Editing a nanobody against MCUb

The target is the calcium uniporter regulatory subunit MCUb, possibly a single domain of it: QVLCVKLCESLKCYQAHLYSTVAPPDEVTVSYRHGLPLITLTLPSRNERCQFVVKPMLSTVGSFLQDVQNEDKGVKNAAIFTADGSEIATSTLMGFLLMNDFKLVINKITYDVQCP

The starting binder is a nanobody: EVQLVESGGGLVQPGGSLRLSCAASGRTSSIKAMAWFRQAPGQEREFVAGISLSNGRTLYADSVRGRFTNSRDNSKNTLYLQMNSLRAEDTAVYYCAAFVAIKDRKSGVVDFQAYWGQGTLVTVSS

Modelled complex:
Amino acid sequence: QVLCVKLCESLKCYQAHLYSTVAPPDEVTVSYRHGLPLITLTLPSRNERCQFVVKPMLSTVGSFLQDVQNEDKGVKNAAIFTADGSEIATSTLMGFLLMNDFKLVINKITYDVQCP
Amino acid sequence: EVQLVESGGGLVQPGGSLRLSCAASGRTSSIKAMAWFRQAPGQEREFVAGISLSNGRTLYADSVRGRFTNSRDNSKNTLYLQMNSLRAEDTAVYYCAAFVAIKDRKSGVVDFQAYWGQGTLVTVSS
Repeated sequence: QVLCVKLCESLKCYQAHLYSTVAPPDEVTVSYRHGLPLITLTLPSRNERCQFVVKPMLSTVGSFLQDVQNEDKGVKNAAIFTADGSEIATSTLMGFLLMNDFKLVINKITYDVQCP
Repeated sequence: EVQLVESGGGLVQPGGSLRLSCAASGRTSSIKAMAWFRQAPGQEREFVAGISLSNGRTLYADSVRGRFTNSRDNSKNTLYLQMNSLRAEDTAVYYCAAFVAIKDRKSGVVDFQAYWGQGTLVTVSS
């Protein structure tokens, strides 16, 4: 499940999004709601903060990256790397990934993701 | 290459407690994470609890959070699951899993391969 929130450029918009998990626009974050992991990132061509719901033992790296691309066709390439820089196979379950820090690369921009 | 043996399952009344053990042997230094899964009859195998061996972070399914605790004994290569306040819906075969990073030398891509134990049955019934 994907929940997208348009980036607010004013305090009024921020207040109106009471349920928004707001992070700095260039940050990719992992958070939990009712025990379920959420990955929050900005879709590059839509300028929108989106929370991607991850089912740790059903979602793979590949299925997560496909969900991101489906939400924004401006995502031309995306991959996940270990924190030390090795690319992670798309068959890897997201639950195992989310127990460690990792790097998300979207359109050649690298985001260092720290898991809580 | 990694062998996992679960133990500690059994019959227990609702509200009771059990502690499951998962002993790892073989190439245990290559394990990056360990987890417990469970499978009730007619259901898909579901995640219960996991722990990263690199930083000790834990993850719990909502249905067990606050009742189950993952822990490890590094000196024995053993993962434990302390299960408290057990309910009938916790009845399942519990499996231990270990996840090993395998790097493809040609591509440099890392895959996380899972090794599974044989399972231990937990029955919660009055």

The site includes the target's helical Gly95, Phe96, Leu98 and Met99, the strand residue Tyr32, and loops carrying Pro56, Met57, Ser86 to Ala89, Asn100, Asp101 and Cys115. Numbering runs sequentially along each chain, not by an antibody scheme.

Each edit's effect is inferred by computation, with neither structures nor outcomes measured. Every step edits the incumbent, the best binder so far, which stays unless replaced.

1. What follows from changing serine 52 to leucine and valine 110 to threonine? In CDR2, Ser52 touches target Met99 and hydrogen-bonds to Asn100; in CDR3, Val110 pairs its backbone with target Glu87 and Ala89. Result: The variant ranks far worse, with no reliable placement. Leucine cannot make serine's side-chain bond, but either edit could be responsible.

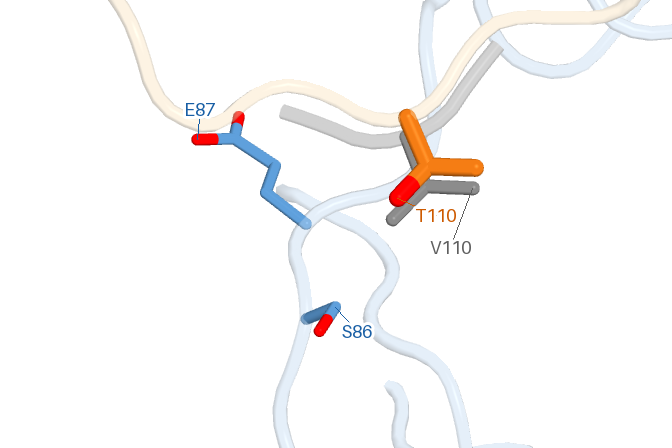
Valine 110 to threonine near target Ser86 and Glu87, with the old side chain gray, the new orange and target residues blue. Throughout, dashed lines are the polar contacts of just the one model drawn; the discussion ignores those that don't recur across predictions.

2. How do asparagine 55 to isoleucine and arginine 57 to tyrosine fare in CDR2? Asn55 grazes target Met99 and Asn100, while Arg57 forms a salt bridge with target Asp101 and bonds to the Cys115 backbone. Result: Predicted affinity falls sharply, and the binding geometry is uncertain. Losing the charge pair is a plausible cause.

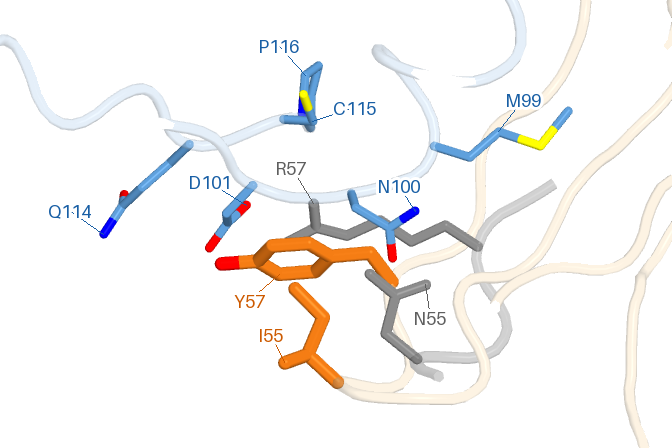
Asparagine 55 to isoleucine and arginine 57 to tyrosine near target Met99, Asn100, Asp101 and Cys115.

3. What about valine 110 to glycine alone, given that Val110 holds target Glu87 and Ala89 through its backbone? Result: The edit is predicted to destabilize the complex greatly, leaving no dependable structure. Glycine can form the same bonds, but its flexibility may make that shape costlier to hold.

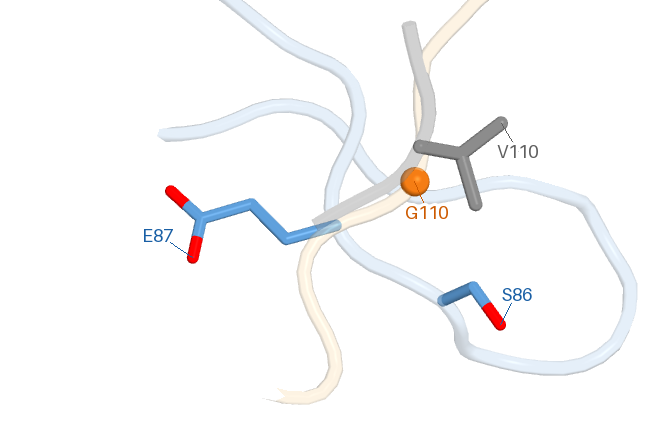
Valine 110 to glycine beside target Ser86 and Glu87.

4. Where do isoleucine 51 to methionine and valine 109 to proline lead? Ile51 in CDR2 skims target Met99, and Val109 in CDR3 rests against target Glu87 and Ala89. Result: Predicted binding is weaker, and the docking is unsettled. Proline might distort the neighboring backbone pairing, though its effect is not isolated.

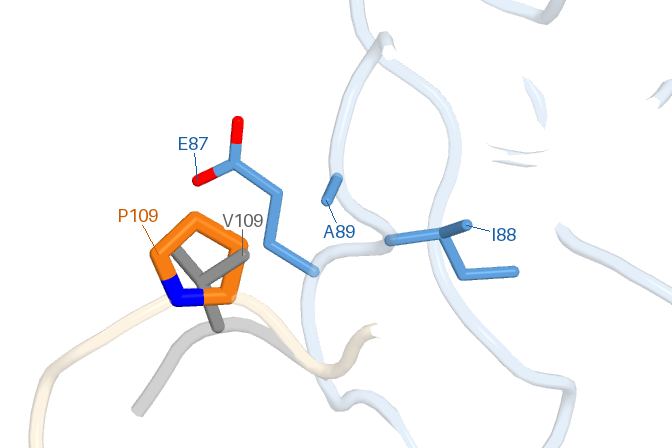
Valine 109 to proline beside target Glu87, Ile88 and Ala89.

5. What happens with valine 109 to tyrosine and valine 110 to isoleucine, enlarging both residues that meet target Glu87 and Ala89? Result: This pair ranks far worse and finds no convincing fit. The combined bulk may keep the two backbones apart.

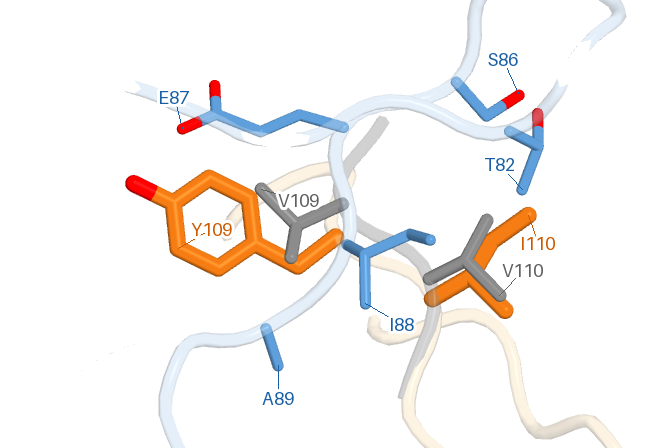
Valine 109 to tyrosine and valine 110 to isoleucine near target Ser86 to Ala89.

6. What does asparagine 55 to tyrosine do, where Asn55 only brushes target Met99 and Asn100? Result: Predicted affinity is essentially unchanged. Tyr55 grazes Asn100 and the binder shifts. Its Glu44 gains a salt bridge to target Lys55 and its Ala35 reaches Met99, while its Ser54 and Arg57 lose hydrogen bonds. Gains and losses seem to cancel.

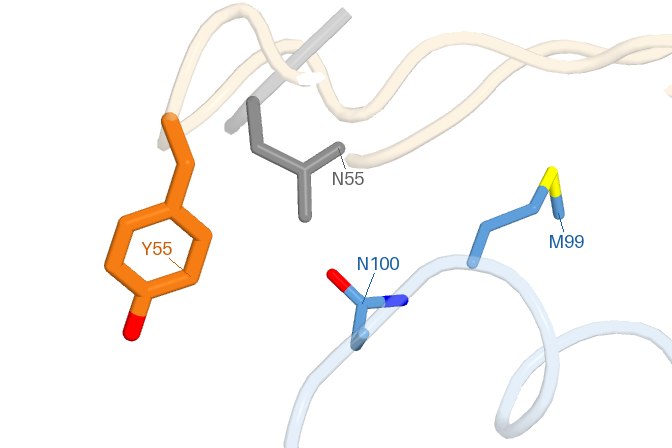
Asparagine 55 to tyrosine beside target Met99 and Asn100.

7. How do arginine 57 to glutamate and valine 110 to phenylalanine compare? The old residues bind target Asp101 and Cys115, and Glu87 and Ala89, respectively. Result: Predicted binding is much weaker, with no trustworthy arrangement. Glutamate could repel Asp101, and the ring could crowd the paired backbones.

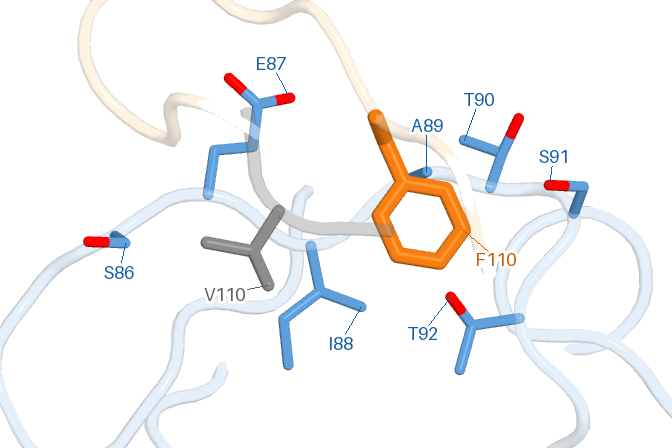
Valine 110 to phenylalanine, overlaid on the incumbent's pose, near target Ser86 to Thr92.

8. What comes of arginine 57 to valine with phenylalanine 99 to tyrosine? Arg57 pairs with target Asp101, and Phe99 in CDR3 leans on target Phe96. Result: The design ranks far worse and cannot be placed with confidence. Valine forfeits the salt bridge, while tyrosine may bring a hydroxyl into a nonpolar contact.

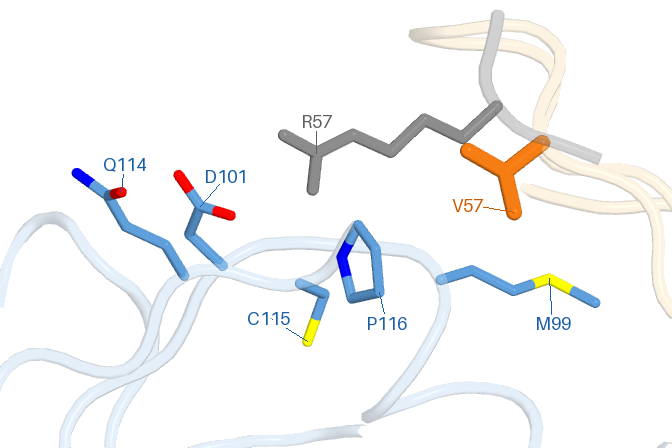
Arginine 57 to valine near target Met99, Asp101 and Cys115.

9. What is the effect of asparagine 55 to aspartate and valine 109 to aspartate? Asn55 lies at the fringe of target Met99 and Asn100; Val109 contacts target Glu87 and Ala89. Result: Predicted affinity falls steeply, and no clear binding mode emerges. The added negative charges probably suit a site bearing Glu87 and Asp101 poorly.

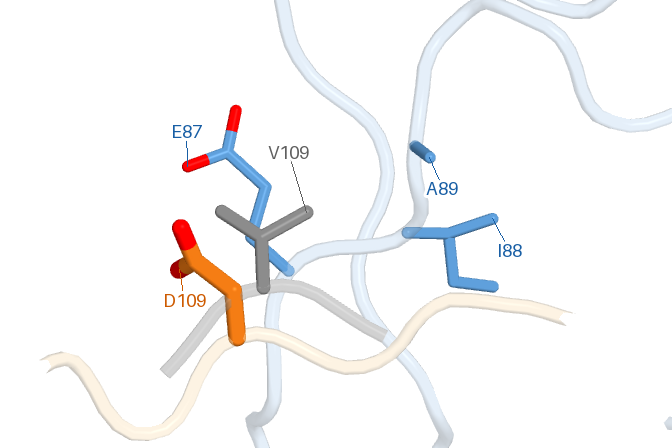
Valine 109 to aspartate beside target Glu87, Ile88 and Ala89.

10. What about glycine 50 to valine, at a CDR2 position that scarcely reaches target Met99? Result: It ranks about level. Val50 packs against target Met57 and Met99, but binder Ser52 loses its bond to Asn100 and binder Phe112 leaves Ile88. The added packing appears to be offset.

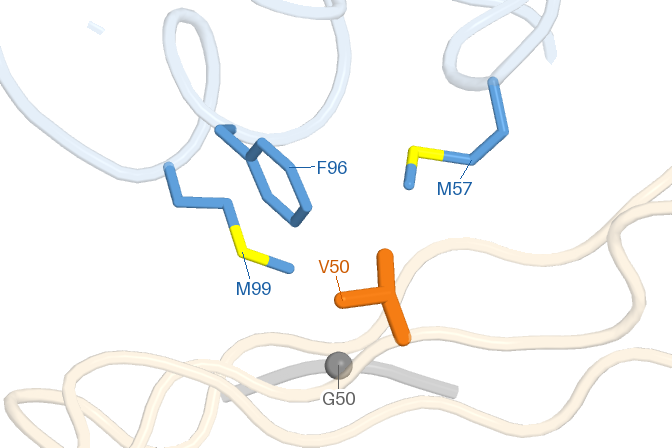
Glycine 50 to valine among target Met57, Phe96 and Met99.

11. How does CDR3 respond to valine 110 to serine and phenylalanine 112 to leucine? Val110 bonds to target Glu87 and Ala89, and Phe112 covers target Ile88 and Thr92. Result: The edits are predicted to destabilize the complex severely, leaving its geometry in doubt. A looser backbone or the missing ring could explain this.

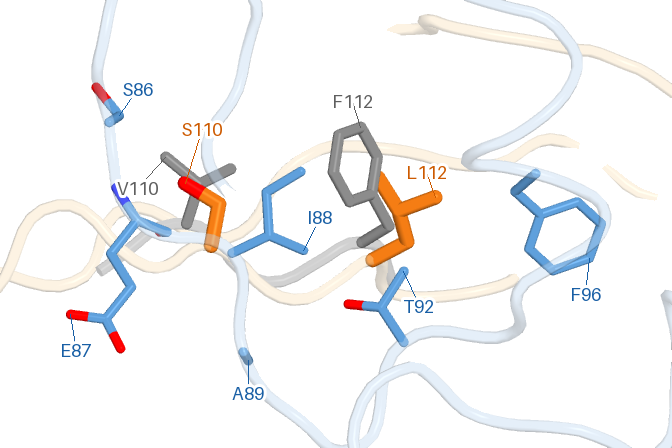
Valine 110 to serine and phenylalanine 112 to leucine, overlaid on the incumbent's pose, near target Glu87, Ile88, Thr92 and Phe96.

12. What follows from alanine 33 to isoleucine and valine 109 to isoleucine? Ala33 in CDR1 just reaches target Met99, while Val109 lies against target Glu87 and Ala89. Result: Predicted binding is much stronger, and this becomes the incumbent. Ile33 packs against target Phe96 and Met99, and Ile109 keeps valine's partners. Binder Arg57 and Leu59 also gain packing, on Met99 and Pro56 respectively. Fuller coverage of the hydrophobic helix is a likely reason, though the edits cannot be credited separately.

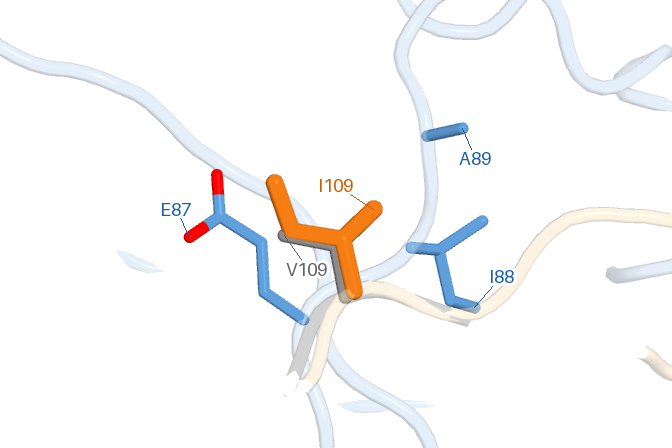
Valine 109 to isoleucine beside target Glu87, Ile88 and Ala89.

13. What does leucine 59 to glutamine do in CDR2, where Leu59 sits against target Pro56 and Met99? Result: The variant ranks far worse. Gln59 hydrogen-bonds to target Tyr32 and still touches Met99, but leaves Pro56; binder Arg57, Asp111 and Phe112 also lose contacts. The new bond apparently cannot repay the loss of nonpolar packing.

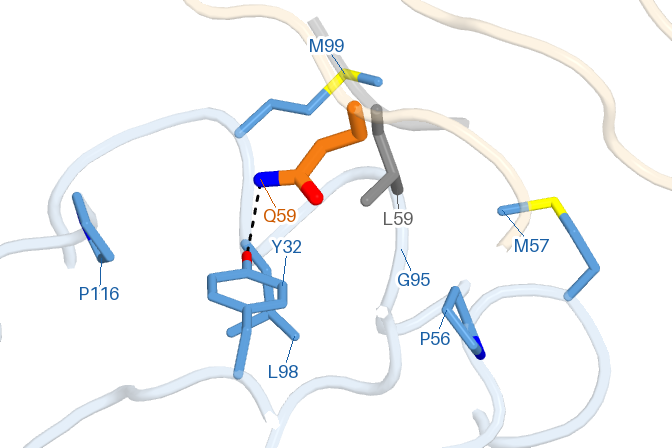
Leucine 59 to glutamine among target Tyr32, Pro56 and Met99.

14. What about alanine 101 to leucine, at a CDR3 position with no persistent target contact? Result: Predicted affinity rises, and the edit joins the incumbent. Leu101 makes no lasting contact either, but binder Val110 now packs against target Ser86 and Ile88. Leucine may help shape the loop, an indirect effect the contacts cannot establish.

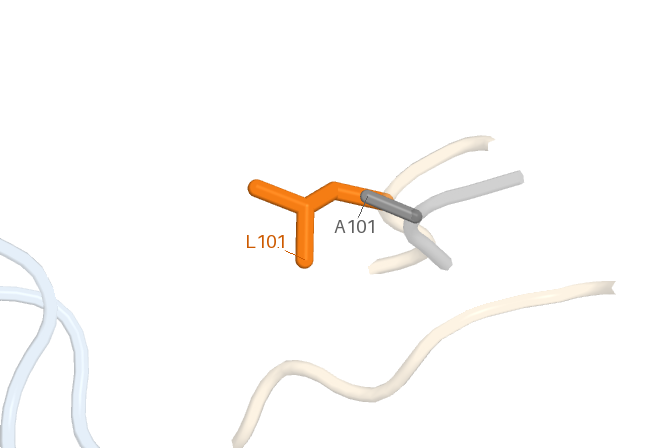
Alanine 101 to leucine, with no target residue near enough to draw.

15. How do serine 52 to threonine and serine 54 to lysine fare? Both CDR2 serines hydrogen-bond to target Asn100, and Ser52 also touches Met99. Result: Predicted binding is far weaker. Thr52 retains Met99, but Lys54 finds no stable partner. Both Asn100 bonds vanish, as does binder Asn55's bond to the Met99 backbone, which probably accounts for the decline.

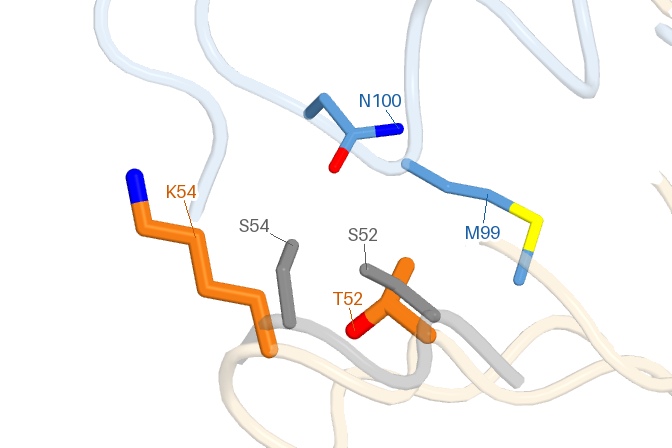
Serine 52 to threonine and serine 54 to lysine near target Met99 and Asn100.

16. What happens with phenylalanine 99 to isoleucine, where the binder's ring meets target Phe96? Result: It ranks worse. Ile99 touches both target Phe96 and Met99, yet binder Ser52, Ser54 and Asn55 lose their hydrogen bonds. The branched side chain may seat the helix differently, disturbing CDR2.

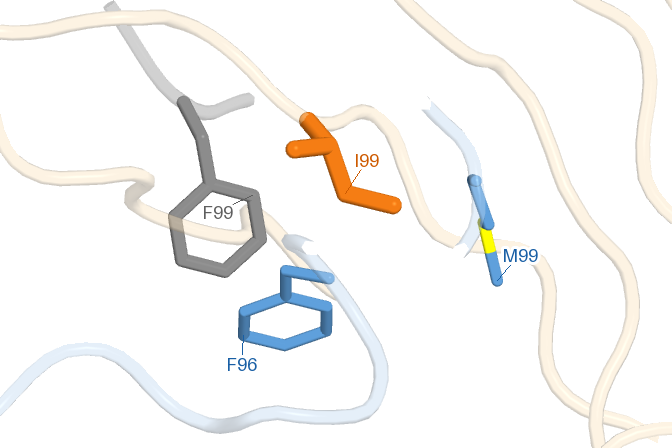
Phenylalanine 99 to isoleucine beside target Phe96 and Met99.

17. Where do lysine 32 to asparagine and valine 110 to alanine lead? Lys32 in CDR1 has no regular partner; Val110 touches target Ser86 and Ile88 and pairs with Glu87 and Ala89. Result: The edits are predicted to stabilize the complex, and both are kept. Asn32 hydrogen-bonds to target Asn100 as binder Ser52 and Ser54 release it. Ala110 preserves the backbone pairing, perhaps because it is less flexible than glycine. Binder Lys103 reaches target Ser86, while binder Asp111 loses its bond to Ser91. Either edit may supply the gain.

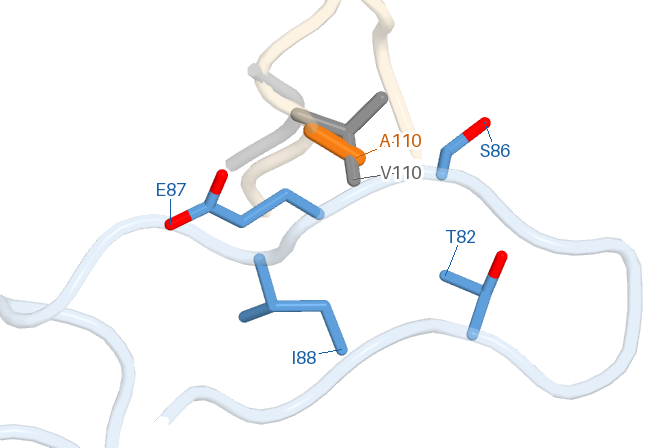
Valine 110 to alanine near target Thr82, Ser86, Glu87 and Ile88.

The best design carries Asn32, Ile33, Leu101, Ile109 and Ala110, ranks far better than the start and has a confidently predicted interface: EVQLVESGGGLVQPGGSLRLSCAASGRTSSINIMAWFRQAPGQEREFVAGISLSNGRTLYADSVRGRFTNSRDNSKNTLYLQMNSLRAEDTAVYYCAAFVLIKDRKSGIADFQAYWGQGTLVTVSS

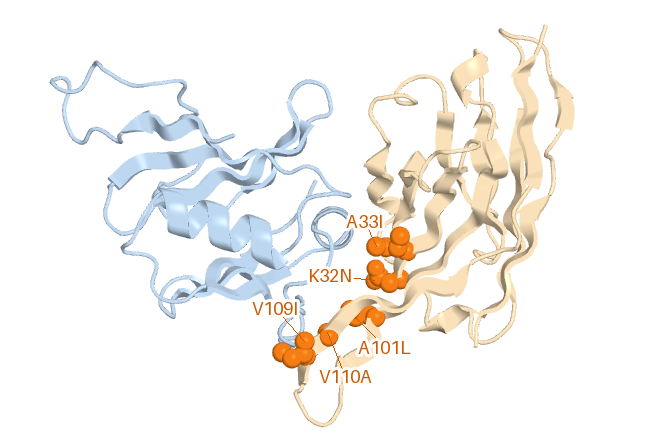
The final complex, with the target pale blue, the binder pale orange and side chains that differ from the start as orange spheres.

The predictions favor nonpolar cover for the target's Phe96 and Met99, supplied by binder Ile33, Leu59, Phe99 and Phe112, with framework Phe47 against target Met57. Around this patch, they favor a positive Arg57 facing target Asp101 and a small polar partner for target Asn100, either Asn32 or the serines at 52 and 54.

Along target Glu87 to Ala89, the favored binder has a branched hydrophobic residue at 109 and intact backbone pairing at 110, through valine or alanine. Leucine at binder position 101 appears to help indirectly.

On their own, glycine at binder position 110, glutamine at 59 and isoleucine at 99 are disfavored. With less certainty, since these edits came in pairs, the predictions also advise against replacing Arg57, placing acids near the target's acidic residues, or putting proline at 109 or aromatic rings at 109 and 110.